Point mutants of a minibinder against a bacterial TPM domain-containing protein

Sequence of the target, a bacterial TPM domain-containing protein: MSTARNFFTEQEKQRLKSAIKEAENNTSGEIRVHIEQKCGEDVLDRAAFLFGQLKMHETKLRNGVLFYLAISDHKFAILGDLGINNKVPEGFWDEIKDDLLENFKAGAFTEGLEKGIIKAGNQLKSHFPLADDDENELDDDITFDDEKA

Sequence of the starting binder: QKKYGELTSEEQWELEEPYFKKASKAVMKVEKERGRKLTKKEIKEVFEEVRKNFPGGEELPKPDFFYAVLN

Computed backbone of the complex, before any changes:
């Protein structure tokens, strides 16, 4: 049976990792993607919990962004922390959502996520340029529901 | 009696998470009732209304947009 980890090919996973790396280039902001097969609860409750579990609130400037996808339940959420939400233009997250939905309907999940990741990265670069000593503040770029209970 | 700014990041999130979840659900309810997405200003207003009635809400930072996008 398909799992969240096996839904994406190794090449597609590498494309997503590369998109995150590019998006995080020259910014102190952090982007993470969490992918699950199902979401058995309110999608916002789950995404908020994961935001905490992934320690995304621990960036110095509160500029973490989480992309959450539940493949089989066709649910997703994008959470931006307090720092970045204050900076993005009106409708920015809705634009990313609409792009993702369009690509999801076409079966192009990786492409949709790539586009959203890069758009978020552009805002992070604009508003939170990298300082000399900045490093990746979070542990993992992409996580799946088979990692933890 | 620590102030918000004196809390660790984990302690801050423990205060913020339940408020964020309740306020975000309130936004989604209003959006459903109105049949449209709320503007940033409208979202801030909903978040502030929830904050005023949230236990310990005076200790939370004022909303700066914590935006959730759902399918």
């Amino acid at each position: 049976m398909s799992t969240a980890r096996n839904f994406f090919t190794e090449q597609e996973k590498q494309r997503l990792k590369s998109a995150i790396k590019e998006a995080e280039n020259n910014t102190s902001g952090e982007i993470r993607v969490h992918i699950e097969q199902k979401c058995g609860e309110d999608v916002l409750d789950r995404a908020a919990f994961l935001f905490g579990q992934l320690k995304m609130h621990e960036t110095k400037l509160r500029n973490g962004v989480l992309f959450y996808l539940a493949i089989s339940d066709h649910k997703f959420a994008i959470l931006g922390d307090l720092g970045i939400n204050n900076k993005v233009p009106e409708g920015f997250w809705d634009e990313i959502k609409d792009d993702l939905l369009e690509n999801f309907k076409a079966g192009a999940f990786t492409e949709g996520l790539e586009k959203g990741i890069i758009k978020a990265g552009n805002q992070l670069k604009s508003h939170f340029p990298l300082a000399d000593d900045d490093e990746n503040e979070l542990d993992d770029d992409i996580t799946f529901d088979d990692e933890k209970a | 009696q620590k102030k918000y700014g004196e809390l660790t990041s984990e302690e801050q999130w423990e205060l913020e998470e339940p408020y964020f979840k309740k306020a975000s659900k309130a936004v989604m309810k209003v959006e459903k009732e109105r049949g449209r997405k709320l503007t940033k200003k409208e979202i801030k207003e909903v978040f502030e209304e929830v904050r005023k009635n949230f236990p310990g809400g005076e200790e939370l930072p004022k909303p700066d947009f914590f935006y959730a996008v759902l399918n």

All structures and binding outcomes described here were computed, and none was measured.

(1) With K40->G on the binder, predicted affinity decreased relative to the starting design, which served as the first template. In binder helix 2, K40 had hydrogen-bonded to the backbone of target V88 and lain against target E90, to which its own backbone also bonded. The mutant could not be placed reliably on the target. Glycine has no side chain to reach this target loop, and may also have loosened the helix.

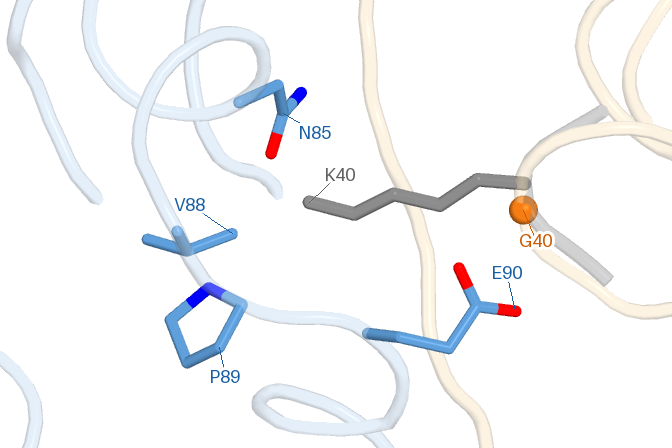
K40->G laid onto the template's pose near target N85, V88, P89 and E90, with the old side chain in gray, the new residue in orange and the target's residues in blue. These views use one predicted model apiece and draw its polar contacts as dashes; the discussion ignores those that don't recur across predictions.

(2) W13->F likely disfavored complex formation. W13, in binder helix 1, had rested against A48, F51, G52 and H57 on a helical face of the target, and the mutant gave no dependable binding geometry. A glycine such as target G52 leaves room for a broad ring, which phenylalanine probably filled less well than tryptophan.

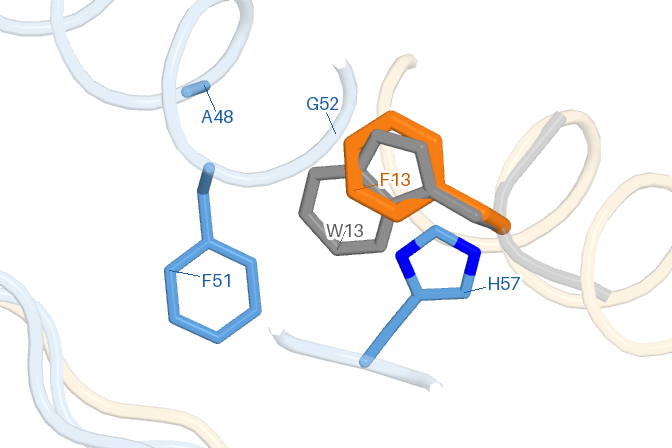
W13->F with target A48, F51, G52 and H57.

(3) Once E10->R was introduced, the design became a weaker binder in the prediction. E10, in binder helix 1, had only grazed target H57, and the placement of the mutant was uncertain. Charge reversal may have contributed, but so marginal a contact did not explain the loss.

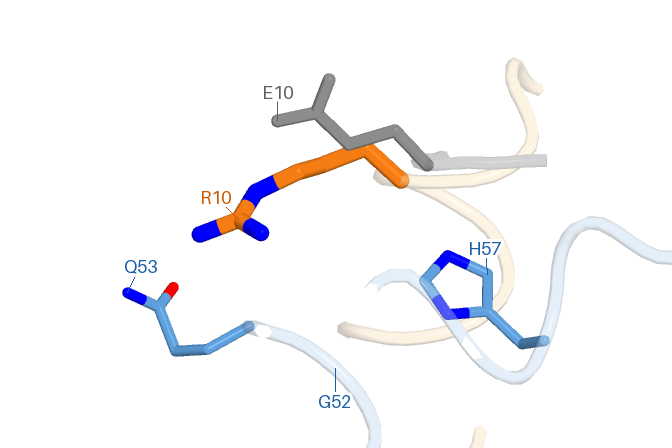
E10->R with target G52, Q53 and H57.

(4) The E17->R mutant, set against the template, was a weaker predicted binder of the target. E17, in binder helix 1, had been in faint contact with target A48 and F49, and no well-defined complex emerged with arginine. A long, positively charged side chain may have been a poor fit beside these nonpolar residues.

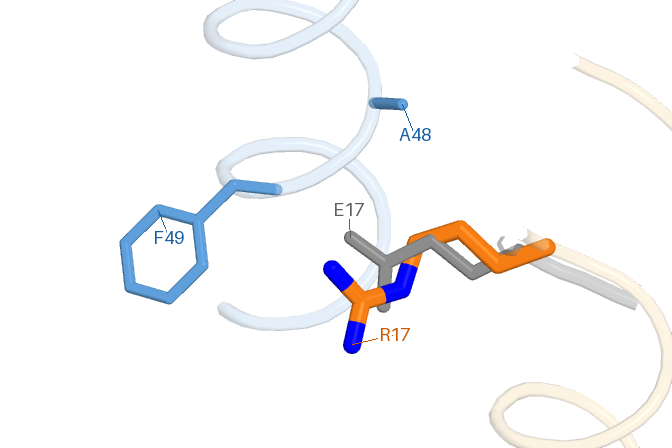
E17->R with target A48 and F49.

(5) E10->Y, compared with the template, was predicted to reduce affinity for the target. Tyrosine replaced the glutamate that had brushed target H57, and the binder's position again became unclear. Both substitutions at this site had added bulk, a possible common cause that the contacts could not confirm.

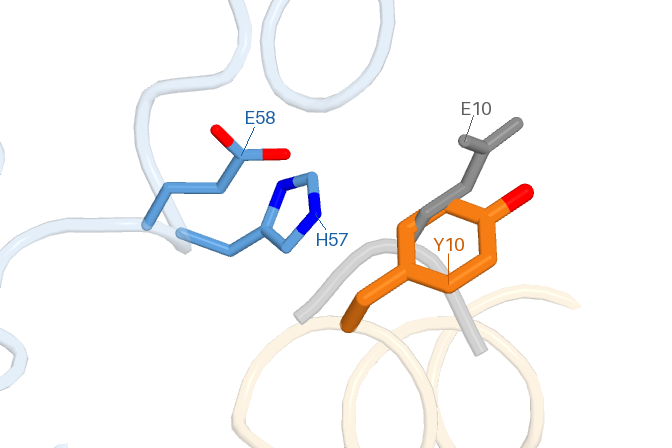
E10->Y with target H57 and E58.

(6) With K21->I on the binder, computed affinity increased relative to the template. K21, in binder helix 1, had lain against target D45 and A48 without forming a salt bridge. Isoleucine kept the A48 contact, and its compact, nonpolar side chain plausibly suited the alanine better. Binder K25 also gained a salt bridge to target D42, although binder E10 came near the like charge of target E58. This mutant became the template.

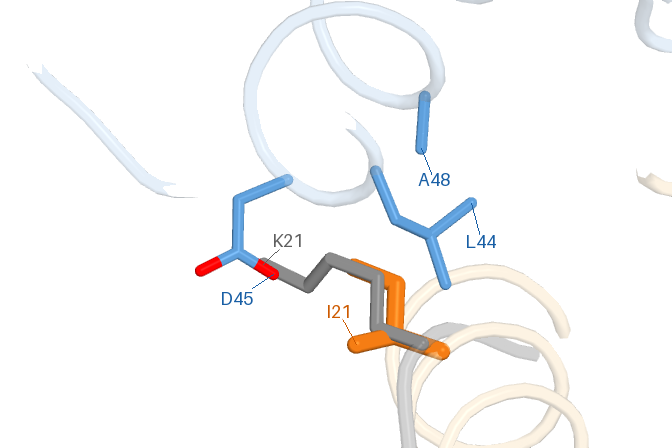
K21->I with target L44, D45 and A48.

(7) F66->Y was expected to disfavor complex formation. F66, in the loop preceding the binder's strand, had nestled against target F51, L79 and D81, whereas tyrosine only skimmed target G80 and N85. Binder F65 also shifted its packing from target N85 to L82. The added hydroxyl was probably too bulky or too polar for this largely hydrophobic site.

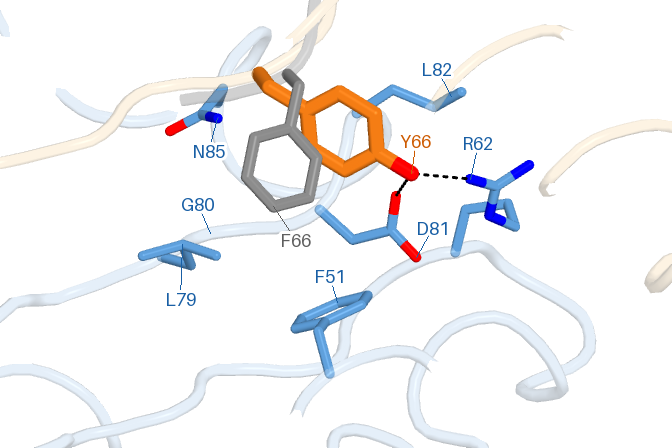
F66->Y with target F51, L79, G80, D81, L82 and N85.

(8) Once L70->V was introduced, the design became a tighter binder in the model. This binder strand position contacted target V43, L44 and A77 with either side chain, so the gain may have reflected valine's preference for a β-strand. Elsewhere, the backbone of binder S9 gained a hydrogen bond to target H57, while binder E17 settled against target A48 and bonded to the backbone of target F49. The mutation was carried forward.

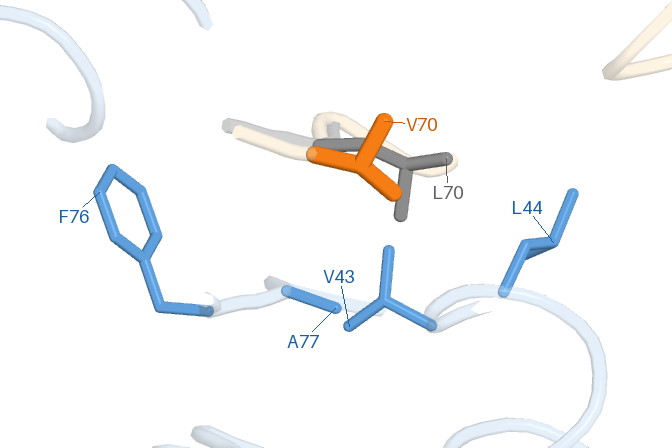
L70->V with target V43, L44, F76 and A77.

(9) The I21->W mutant, set against the template, was a far weaker predicted binder. In this template I21 had fitted against D45 and A48 of the target helix, and no credible arrangement was obtained with tryptophan. The space between the two helices, which had accommodated lysine and isoleucine, was probably too narrow for an indole ring.

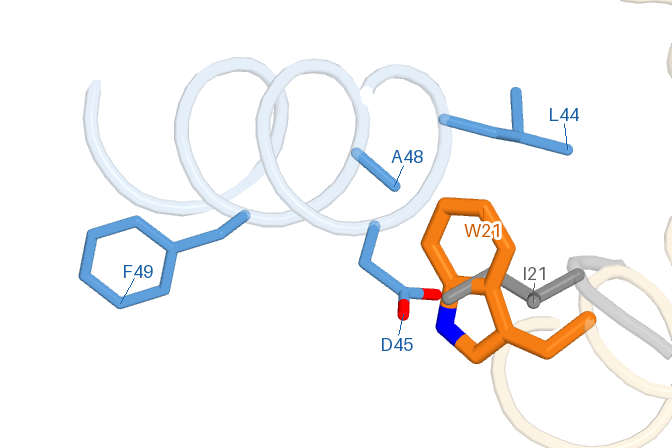
I21->W with target L44, D45, A48 and F49.

(10) Y67->F, compared with the template, was predicted to reduce affinity. This binder strand residue kept its backbone pairing with target G80 and its packing against target N85 and W93. Removing the hydroxyl, however, eliminated a hydrogen bond to target D94, the likeliest cause of the decline. Binder K40 also lost a hydrogen bond to the backbone of target N86.

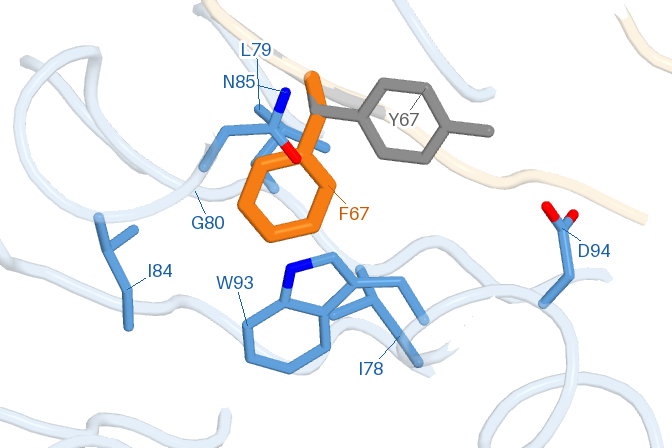
Y67->F with target G80, N85, W93, D94 and their neighbors.

(11) With N71->D on the binder, modelled affinity decreased relative to the template. N71, at the end of the binder strand, had hydrogen-bonded to the backbone of target H74, and had both paired with and leaned on target F76. Aspartate kept the F76 contacts and reached target L101, but lost the H74 bond. Binder K40 also lost its bond to target N86, and binder V69 its contact with target I78. An added negative charge beside hydrophobic residues may have been costly.

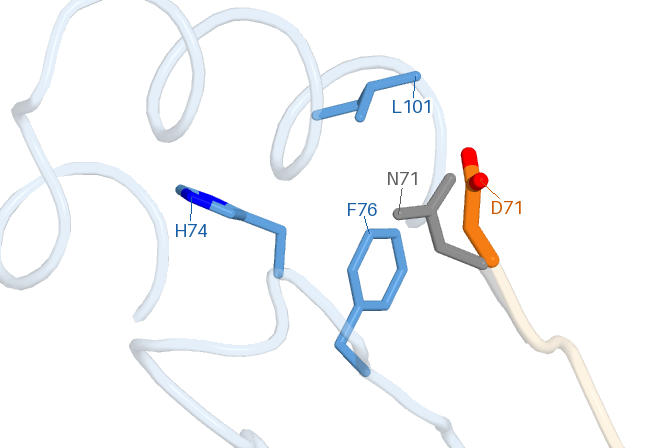
N71->D with target H74, F76 and L101.

(12) E16->W was predicted to strongly disfavor complex formation. E16, in binder helix 1, had formed a salt bridge with R62 in a target loop, and the mutant had no trustworthy position on the target. Tryptophan removed the complementary charge and added a large ring, either of which could have caused the drop.

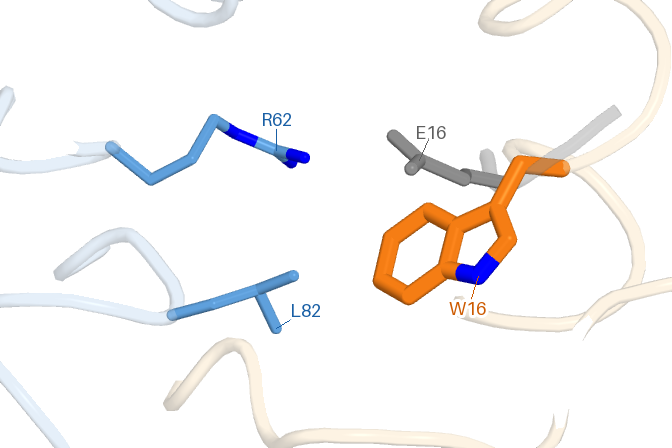
E16->W with target R62 and L82.

(13) Once N71->Q was introduced, predicted binding was neither tighter nor weaker, and the template kept asparagine. Like aspartate, glutamine lost the bond to target H74, retained the pairing and packing with target F76, and touched target L101. The H74 bond therefore appeared dispensable, suggesting that aspartate had suffered from its charge or from the contacts lost elsewhere.

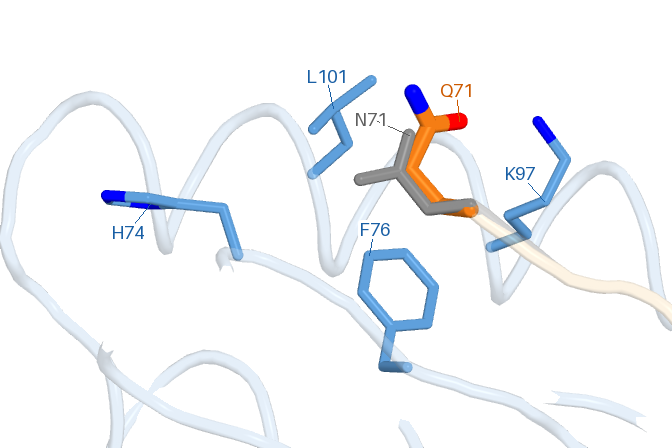
N71->Q with target H74, F76, K97 and L101.

(14) The K40->W mutant, set against the template, was computed to be a weaker binder. Tryptophan preserved the backbone hydrogen bond and packing with target E90, but not lysine's bonds to the backbone of target N86 and V88. Binder K44 lost its bond to target N86, and binder Y67 its contact with target N85. Together with the glycine result, this suggested a need for a long, flexible hydrogen-bond donor.

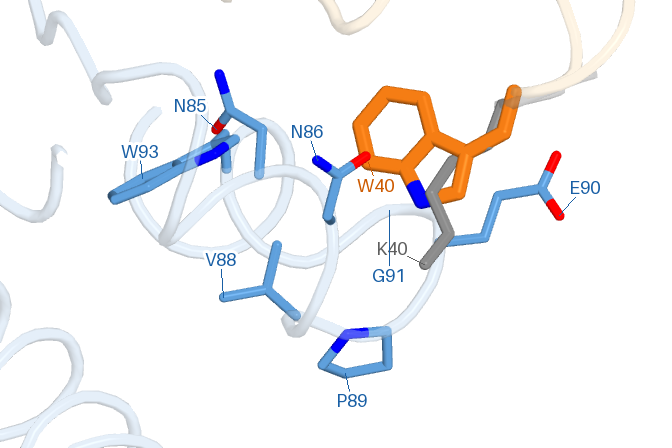
K40->W with target N85, N86, V88, E90 and their neighbors.

(15) F66->M, compared with the template, was predicted to enhance affinity. Methionine stayed against target F51 and D81 and exchanged target L79 for L82. Binder F20 meanwhile moved from target L82 onto L44, A48 and L79. The flexible side chain may have let the hydrophobic cluster pack better, outweighing the loss of hydrogen bonds from binder K40 and K44 to target N86. This mutant became the template.

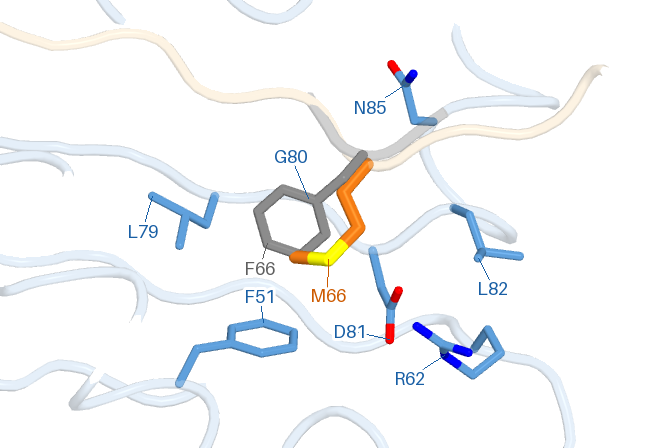
F66->M with target F51, L79, D81, L82 and their neighbors.

(16) With E10->P on the binder, predicted affinity roughly matched that of the template, and the mutation was not retained. Proline, like glutamate, made only glancing contact with target H57, and new hydrogen bonds from binder S9 to target H57 and E58 brought no net benefit. Proline is often tolerated near the start of a helix. Its tolerance here suggested that loss of glutamate alone had not caused the arginine and tyrosine results, although those came from an earlier template.

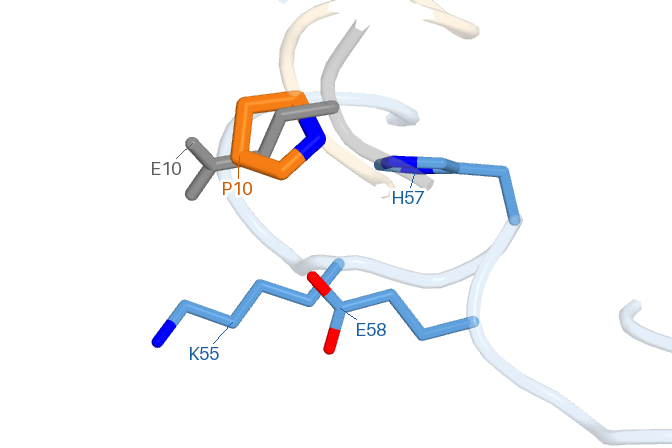
E10->P with target K55, H57 and E58.

(17) P63->D likely favored complex formation, according to the prediction. Neither residue at this binder loop position made a persistent contact with the target, so the contacts did not explain the gain. Replacing a rigid proline may have relaxed the loop leading into the binder strand. The mutation was carried forward.

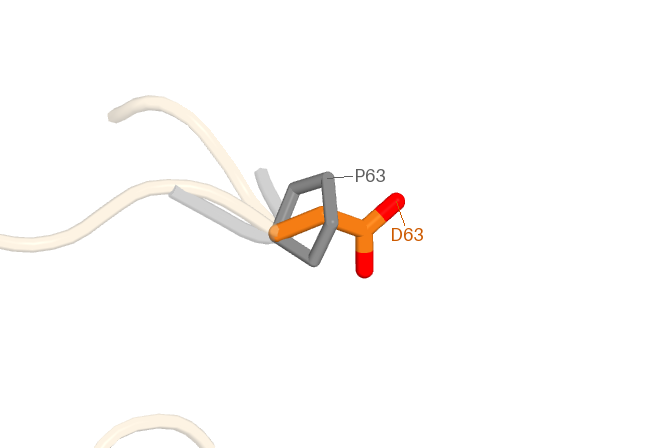
P63->D, with no target residue near enough to be drawn.

(18) Once E17->F was introduced, the design was modelled as neither a tighter nor a weaker binder, and the template was unchanged. Both side chains lay against target A48. Binder I21 traded target D45 for L44, binder W13 lost target A48, and binder K25 lost its salt bridge to target D42. Since a large neutral residue was tolerated, the earlier arginine result may have owed more to charge than to size.

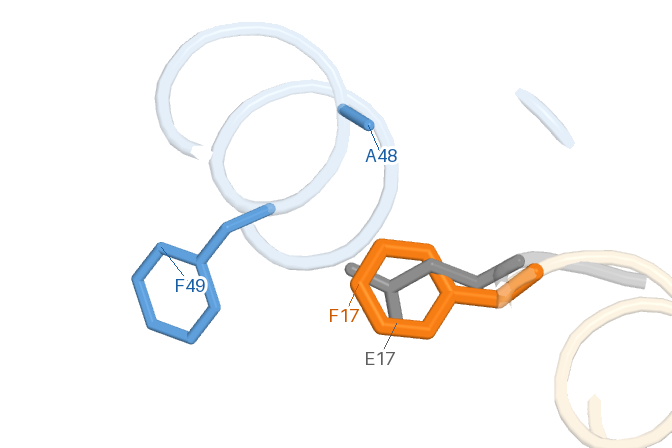
E17->F with target A48 and F49.

(19) The K40->R mutant, set against the template, was predicted to be an equivalent binder, and lysine was kept. Arginine maintained the hydrogen bonds to target V88 and E90, added one to the backbone of target N85, and gave up packing against E90. Unlike glycine and tryptophan, it apparently reproduced lysine's ability to donate hydrogen bonds to the target backbone.

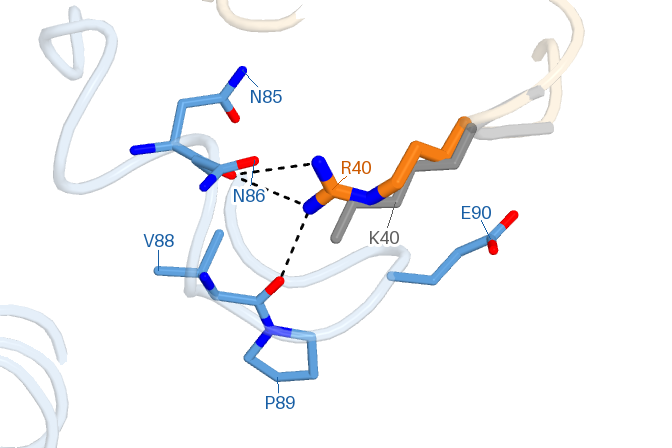
K40->R with target N85, N86, V88, P89 and E90.

The best design overall was mutant 17, which combined K21->I, P63->D, F66->M and L70->V. Its predicted binding was far better than that of the starting design, and its interface was modelled with confidence.

Sequence of the best design: QKKYGELTSEEQWELEEPYFIKASKAVMKVEKERGRKLTKKEIKEVFEEVRKNFPGGEELPKDDFMYAVVN

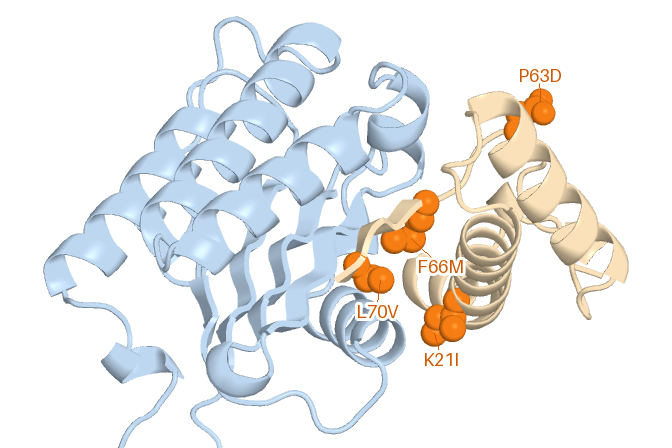
The whole final complex, with the target in pale blue, the binder in pale orange and the side chains that differ from the start as orange spheres.

Taken together, the predictions favored a binder that paired a short strand with the target's own, through backbone hydrogen bonds from binder Y67, V69 and N71 to target G80, I78 and F76. Along this binder strand they preferred tyrosine at 67, whose hydroxyl could reach target D94, valine over leucine at 70, and a neutral amide over aspartate at 71. In the preceding loop, methionine ranked above phenylalanine, and phenylalanine above tyrosine, at position 66 near target F51. Aspartate ranked above proline at 63, despite making no lasting contact.

On binder helix 1, the predictions favored tryptophan at 13 over target G52, glutamate at 16 opposite target R62, and a compact hydrophobic residue at 21 against target A48. Binder F20 and K25 added packing and salt bridges but were not varied. On helix 2, position 40 did best with lysine or arginine reaching the backbone around target V88. The changes most strongly disfavored were tryptophan at binder positions 16 and 21. The predictions also argued against arginine or tyrosine at 10, phenylalanine at 13 or 67, arginine at 17, and glycine or tryptophan at 40.